# Fitting a minibinder to an anti-anti-sigma factor

An arginine sits on a loop of this Streptomycetaceae anti-anti-sigma factor, offering both a positive charge to pair with and a long side chain to pack against. The site runs from that loop across a set of strands to a leucine-bearing helix.

The target: MTIEWQYTAGEDFGLLSLAGYLGPEGAHRFTGAIDWVMARGTGPVVVDMTGLRGWSLAGQLAVTEAARRLTEHGRGLELAAIPADGSLVPDGDCPPIAVHSDLAAALAAHGARDQGDVGRQE

The starting 70-residue minibinder: GFNAGKSARLYILPPHVLERGLRTIRRAEERELRRASSEEERREIREFYARSRAAYLAAHRRYLERRRAQ

Predicted structure:
Amino acid sequence: MTIEWQYTAGEDFGLLSLAGYLGPEGAHRFTGAIDWVMARGTGPVVVDMTGLRGWSLAGQLAVTEAARRLTEHGRGLELAAIPADGSLVPDGDCPPIAVHSDLAAALAAHGARDQGDVGRQE
Amino acid sequence: GFNAGKSARLYILPPHVLERGLRTIRRAEERELRRASSEEERREIREFYARSRAAYLAAHRRYLERRRAQ
């Protein structure tokens, strides 16, 4: 079992949406997705796990490695909606990874581009 | 969207974020259904991805509600 992924560029961050299962096979696809994202954008990357059925240790390690790679380029990695069947294992070598309870929380943390100071009241 | 707090801001979750998330789920569901070997397995797959779609819609609603409360 593996993953499907799609990237959505925001103004101040990127959103990498996943669906399927992030196991050993999915980890290879995820790393490829991160390679693609590394060539694009400059802000943090939010990994949206809303459609992810689960993840294995291999998938979790791939995520921590992606966080290290993004941090080395000044971008950072954040997670939203971690699968209920697992949790990220802390590691002394892993940079901090912000975790959001769901997609809405992640989007709110980064703000919408359409803010009131740009011609809106409500 | 609605006025939030000290500035008259409208916070609308971009529709393309929802569209791409839902499309990604659809692709994963279609792939898994093609490989399923029983009606029970197909039912489980459909049920999971129905919950994922519902989670996207709920997150969108909560996001809008949260923006209004600010």

Every complex here was predicted, and effects on binding were judged from those models without any measurement.

The binder began with a loop followed by two helices. The first helix lay across the target's strands, while the second reached from the arginine, R53, to the target's L103 and L107. All substitutions below were in the binder.

## Step 1: L13Q + I45F

With L13Q + I45F, the starting design was predicted to remain by far the better binder. The binder's loop residue L13 had packed against target L107, and I45, in the second helix, only grazed target R53. The variant had no reliable pose. Polar glutamine may have suited the leucine poorly, or phenylalanine may have been too bulky.

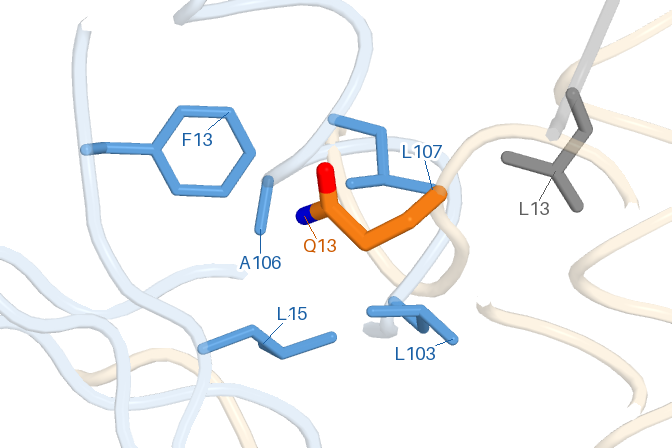
L13Q overlaid on the earlier pose, with the old side chain gray, the new one orange and target residues, including L103 and L107, blue. In every panel, a dashed line is a polar contact in that particular model; the discussion ignores those that don't recur across predictions.

## Step 2: S7G + E32R

The modelled grip of the S7G + E32R variant loosened sharply. Binder S7 had no lasting contact, but E32, in the first helix, had formed a salt bridge with target R53. No convincing complex emerged, plausibly because the charge reversal set arginine against arginine.

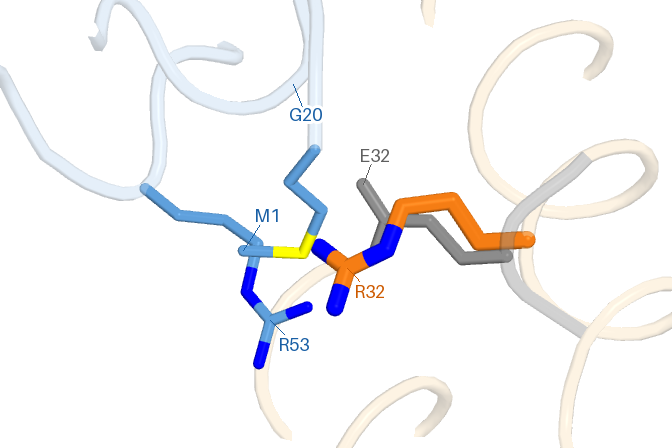
E32R overlaid on the earlier pose, with target M1, G20 and R53.

## Step 3: Y11R + T24L

The Y11R + T24L variant showed much poorer predicted binding. The binder's Y11 had no steady hold on the target, whereas T24 nestled against target E4, W5, L18 and A19. The variant could not be placed with confidence. Leucine may have been too large for the threonine's spot, though the added loop charge could also have mattered.

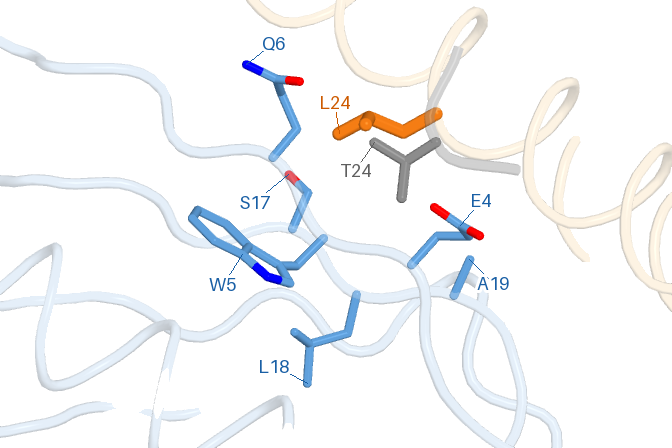
T24L overlaid on the earlier pose, with target E4, W5, L18 and A19.

## Step 4: R31K + F48E

The computed outcome of R31K + F48E was a large loss of binding. Binder R31 had rested on target T2 and paired with E4, despite the target's positive R29 nearby. Binder F48 had covered target G51, L52 and R53. The new pose was uncertain. Since lysine kept the charge, losing the ring seemed the likelier cause.

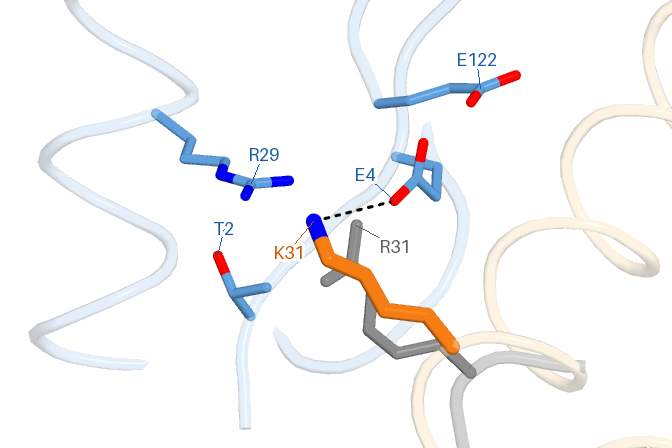
R31K with target T2, E4 and R29.

## Step 5: F2Q + I45L

According to the prediction, the F2Q + I45L variant bound far worse than the running best. Binder F2 made no regular contact, and I45 merely brushed target R53. The contacts did not explain why these substitutions left no dependable pose.

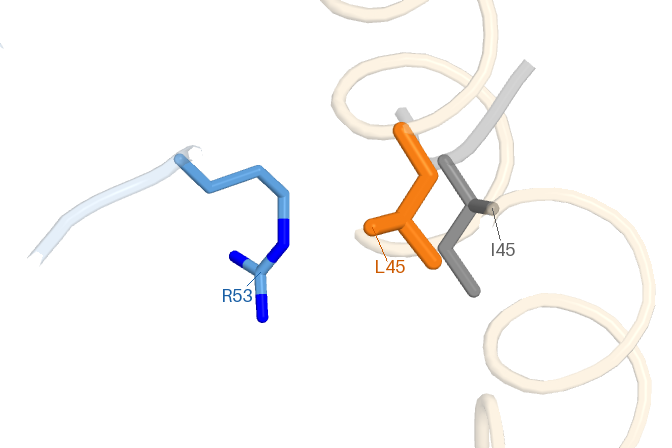
I45L beside target R53.

## Step 6: F2L + Y49Q

Against F2L + Y49Q, the running best kept a wide predicted lead. Binder F2 lay outside the interface, but Y49, in the second helix, had leaned on target R53. The variant found no clear docking position, perhaps because glutamine lacked the broad face that tyrosine offers an arginine.

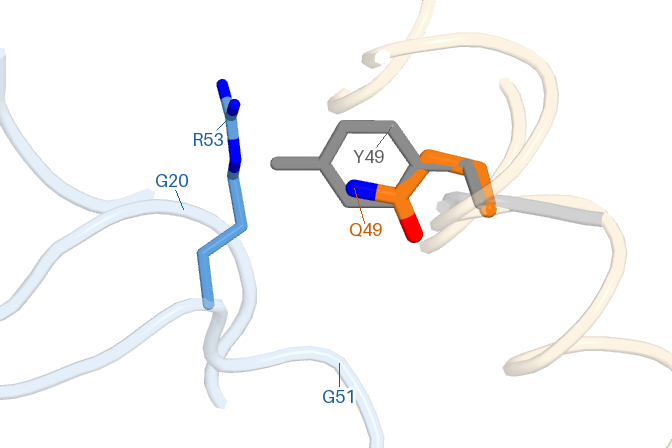
Y49Q overlaid on the earlier pose, with target G20, G51 and R53.

## Step 7: S7G + V17I

The predicted grip of the S7G + V17I variant tightened. In the binder's first helix, V17 had only skimmed target L15, L103 and L107, while the longer isoleucine packed against target T8 and L15. The pose shifted, and binder R9 met target E11.

The extra carbon may have bridged a gap. Glycine, like serine, made no steady contact, but it could have helped the loop adjust. Both substitutions were carried forward.

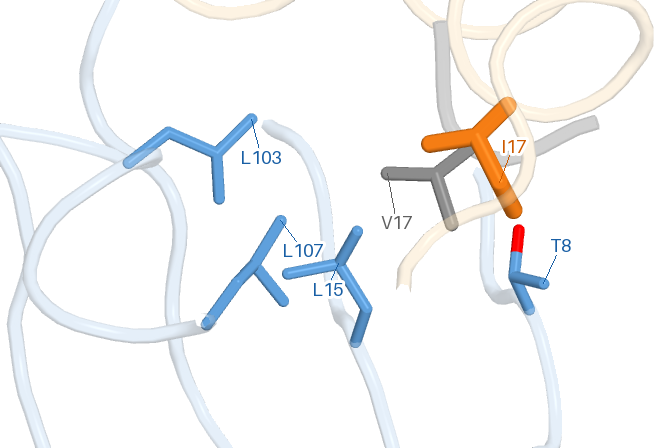
V17I with target T8, L15, L103 and L107.

## Step 8: G21L + A59L

The G21L + A59L variant showed much better predicted binding. Binder G21 had offered no steady contact, whereas leucine there packed on target Q6. In the second helix, A59 had touched target A104, and leucine extended that contact to L103 and L107.

As the pose shifted, binder Y11 settled on target L107. Binder R9 left target E11, and binder R62 lost its salt bridge to target D102. The new nonpolar packing apparently outweighed those losses, though neither leucine was tested alone. Both joined the running best.

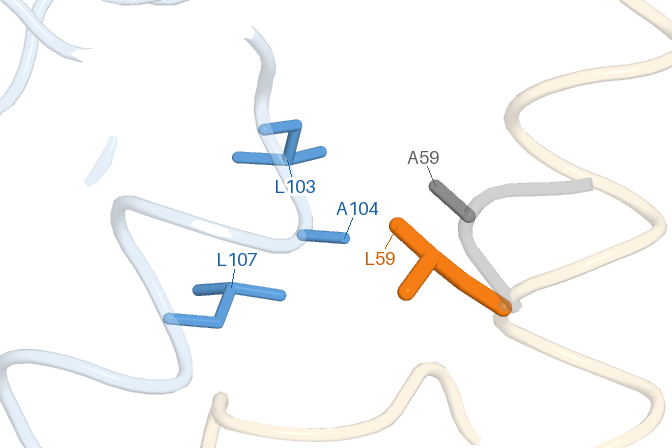
A59L with target L103, A104 and L107.

## Step 9: R31L + E32V

The modelled outcome of R31L + E32V was a steep loss of binding. Binder R31 and E32 had formed salt bridges with target E4 and R53, respectively, and packed on target T2 and M1. No trustworthy pose remained, probably because nonpolar side chains could not satisfy those charges.

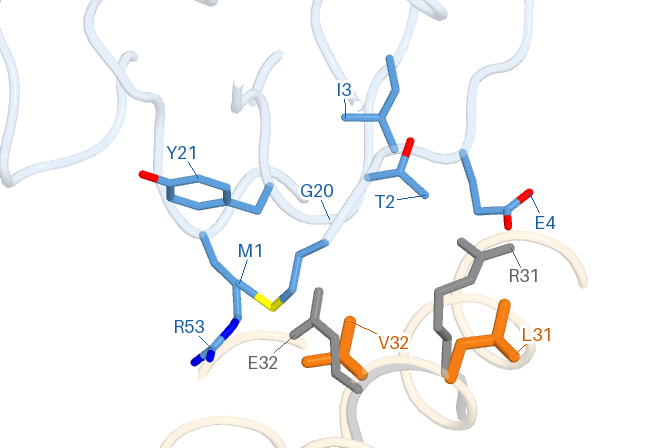
R31L + E32V overlaid on the earlier pose, with target M1, T2, E4 and R53.

## Step 10: R20Y + F48L

The R20Y + F48L variant was predicted to bind far worse than the running best. Binder R20 had lain against target Q6, and F48 against the target's G51–R53 loop. The variant's placement was unresolved. Leucine may have been a poor stand-in for a flat ring, or tyrosine too rigid to replace arginine.

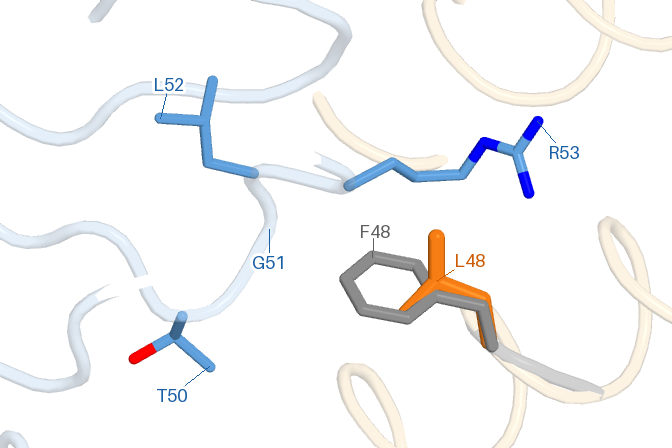
F48L overlaid on the earlier pose, with target G51, L52 and R53.

## Step 11: L21H + I45Q

Set beside L21H + I45Q, the running best was expected to bind much better. Binder L21 had packed on target Q6, with I45 at the fringe of target R53. The model gave no firm pose. Both replacements were more polar, and histidine may have spoiled the fit at Q6.

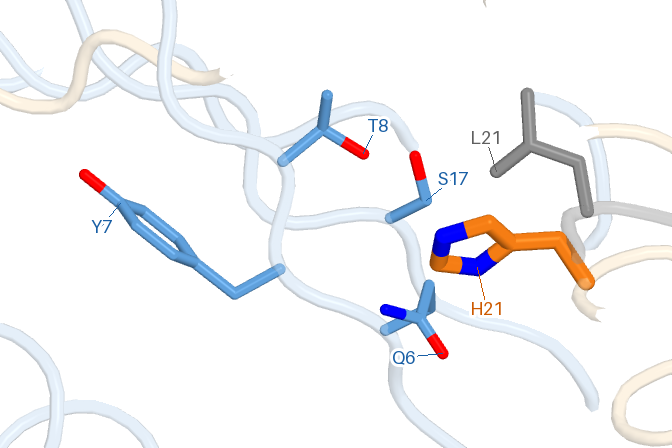
L21H overlaid on the earlier pose, with target Q6, T8 and S17.

## Step 12: N3S + Y49Q

The computed grip of the N3S + Y49Q variant loosened greatly. Binder N3 had no consistent contact. Binder Y49 by now donated a hydrogen bond to the backbone of target G20 and packed on G51 and R53. The variant lacked a credible pose, suggesting that glutamine could not do both jobs.

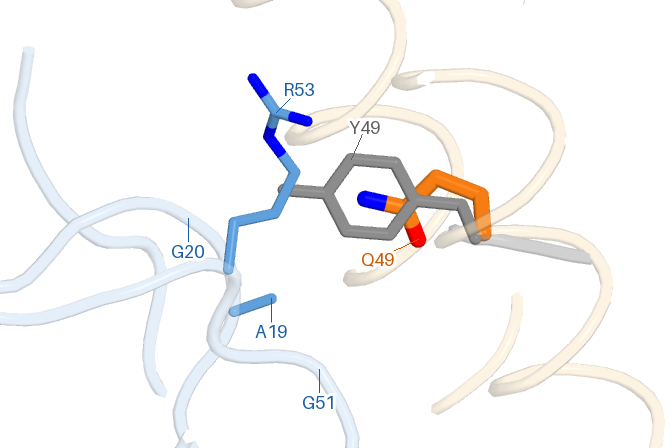
Y49Q overlaid on the earlier pose, with target A19, G20, G51 and R53.

## Step 13: G1R + Y49Q

The G1R + Y49Q variant showed far poorer modelled binding. The binder's terminal G1 had no stable contact, while Y49 had held the target's G20 and R53 loops. Again the pose was undetermined. Y49Q had now fared badly with several partners from outside the interface, making it the likely common cause.

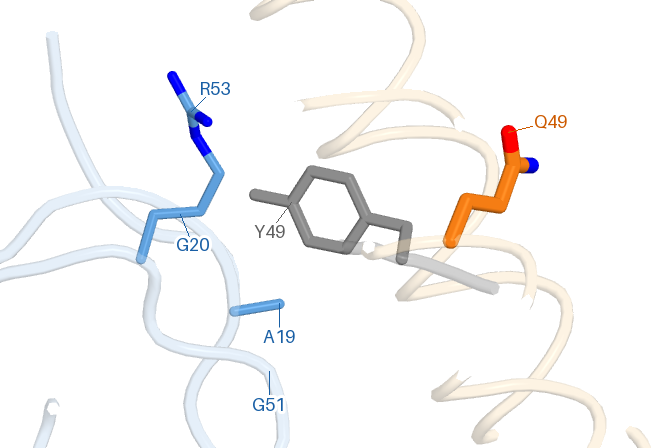
Y49Q overlaid on the earlier pose, beside target G20, G51 and R53.

## Step 14: R9K + E32W

The predicted outcome of R9K + E32W was a major loss of binding. Binder R9 had only brushed target E11 and G111, while E32 had packed on target M1 and paired with R53. Neither replacement kept a steady contact, the pose shifted, and binder Y11 left target L107. As with arginine and valine at position 32, losing the negative charge was a plausible cause.

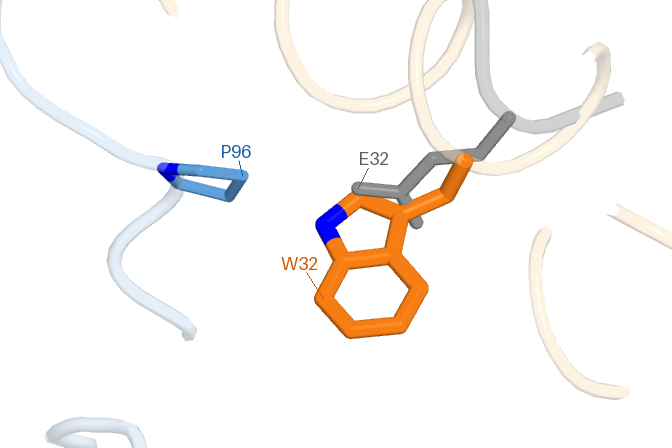
E32W with target P96, the old binder overlaid on the new pose.

## Step 15: S52K + Q70F

In the prediction, the S52K + Q70F variant bound much worse than the running best. Binder S52 had packed on target T50 and hydrogen-bonded to its backbone. Lysine kept the packing but lost the bond, and the pose shifted. Binder position 70 made no lasting contact before or after, so the small hydroxyl was probably what mattered.

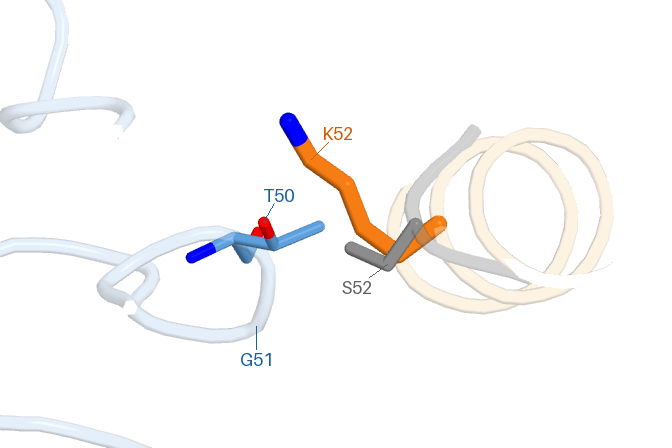
S52K with target T50 and G51.

## Step 16: F2V + F48D

Compared with F2V + F48D, the running best stayed far ahead in predicted binding. Binder F2 had no steady target partner, while F48 had spread over target G51, L52 and R53. No reliable complex formed in the model. As with glutamate earlier, an acid near R53 seemingly could not replace the ring's packing.

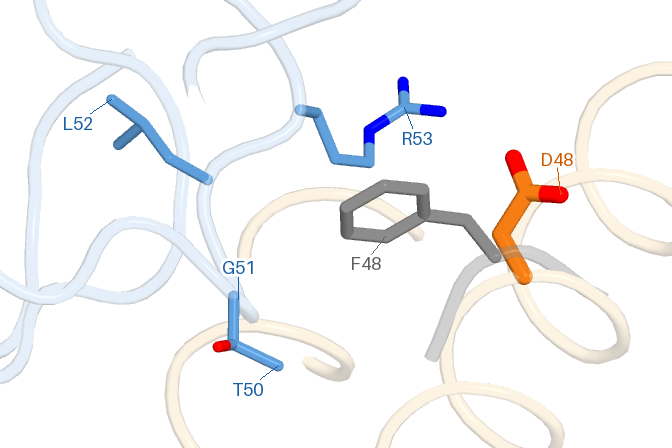
F48D overlaid on the earlier pose, with target G51, L52 and R53.

## Step 17: G7A + L21R

The predicted grip of the G7A + L21R variant loosened. Binder position 7 stayed without a steady contact. Where L21 had packed on target Q6, arginine only grazed target Q6, S17 and D48, and the pose shifted. Like histidine, it may have fitted less snugly than leucine, although alanine could also have stiffened the loop.

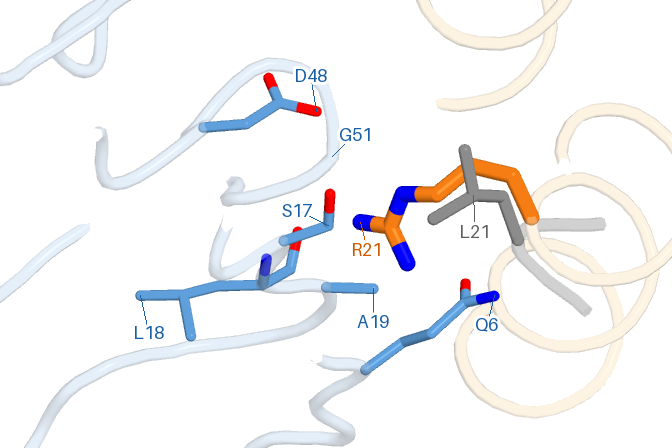
L21R with target Q6, S17 and D48.

## Step 18: F48H + Y49V

The F48H + Y49V variant showed much poorer computed binding. The binder's aromatic pair had covered the target's G51–R53 loop, with Y49 also bonding to the backbone of target G20. Neither new residue held a steady contact, and the binder adopted a different pose, suggesting that the pair had anchored it.

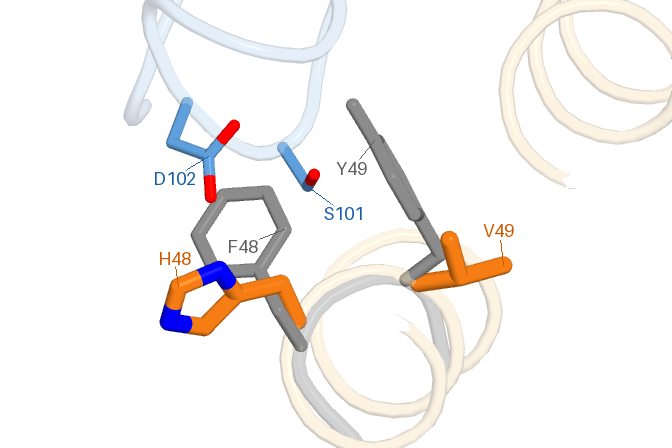
F48H + Y49V with target S101 and D102, the old binder overlaid on the new pose.

## The final design

The best design came from step 8 and carried S7G + V17I + G21L + A59L. It was predicted to bind far better than the start, with a confidently modelled interface.

Its sequence: GFNAGKGARLYILPPHILERLLRTIRRAEERELRRASSEEERREIREFYARSRAAYLALHRRYLERRRAQ

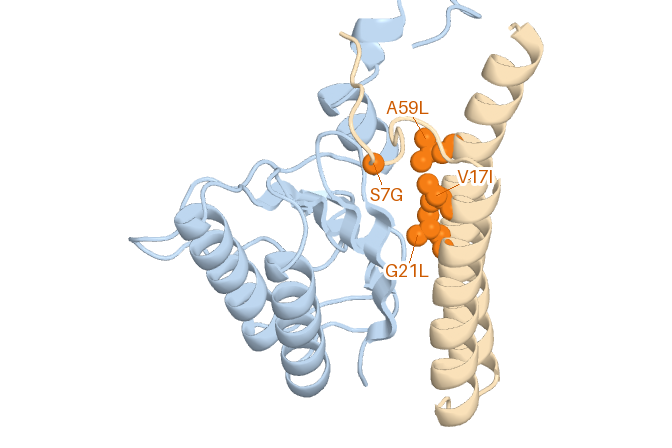
The final complex, with the target pale blue, the binder pale orange and side chains that differ from the start as orange spheres.

## What this target wants

Around target R53, the predictions favored aromatic packing alongside a negative charge. Binder F48 and Y49 covered that loop, Y49 bonded to the backbone of target G20, and binder E32 supplied the salt bridge. Nearby, binder S52 offered a small hydroxyl to the backbone of target T50, and binder Y56 bonded to target D48.

Along the strands, the models favored positive side chains at binder positions 27 and 31 facing target E4, a compact threonine at 24, and nonpolar I17 and L21 against target T8 and Q6. On the target's L103–L107 patch, they favored leucine at binder position 59, with binder Y11 alongside.

Because substitutions came in pairs, individual roles remain inferences. With that caveat, the predictions favored filling gaps with moderately sized nonpolar side chains. They disfavored replacing F48 or Y49, removing the charge at 32, enlarging 24 or 52, and putting polar residues at 21.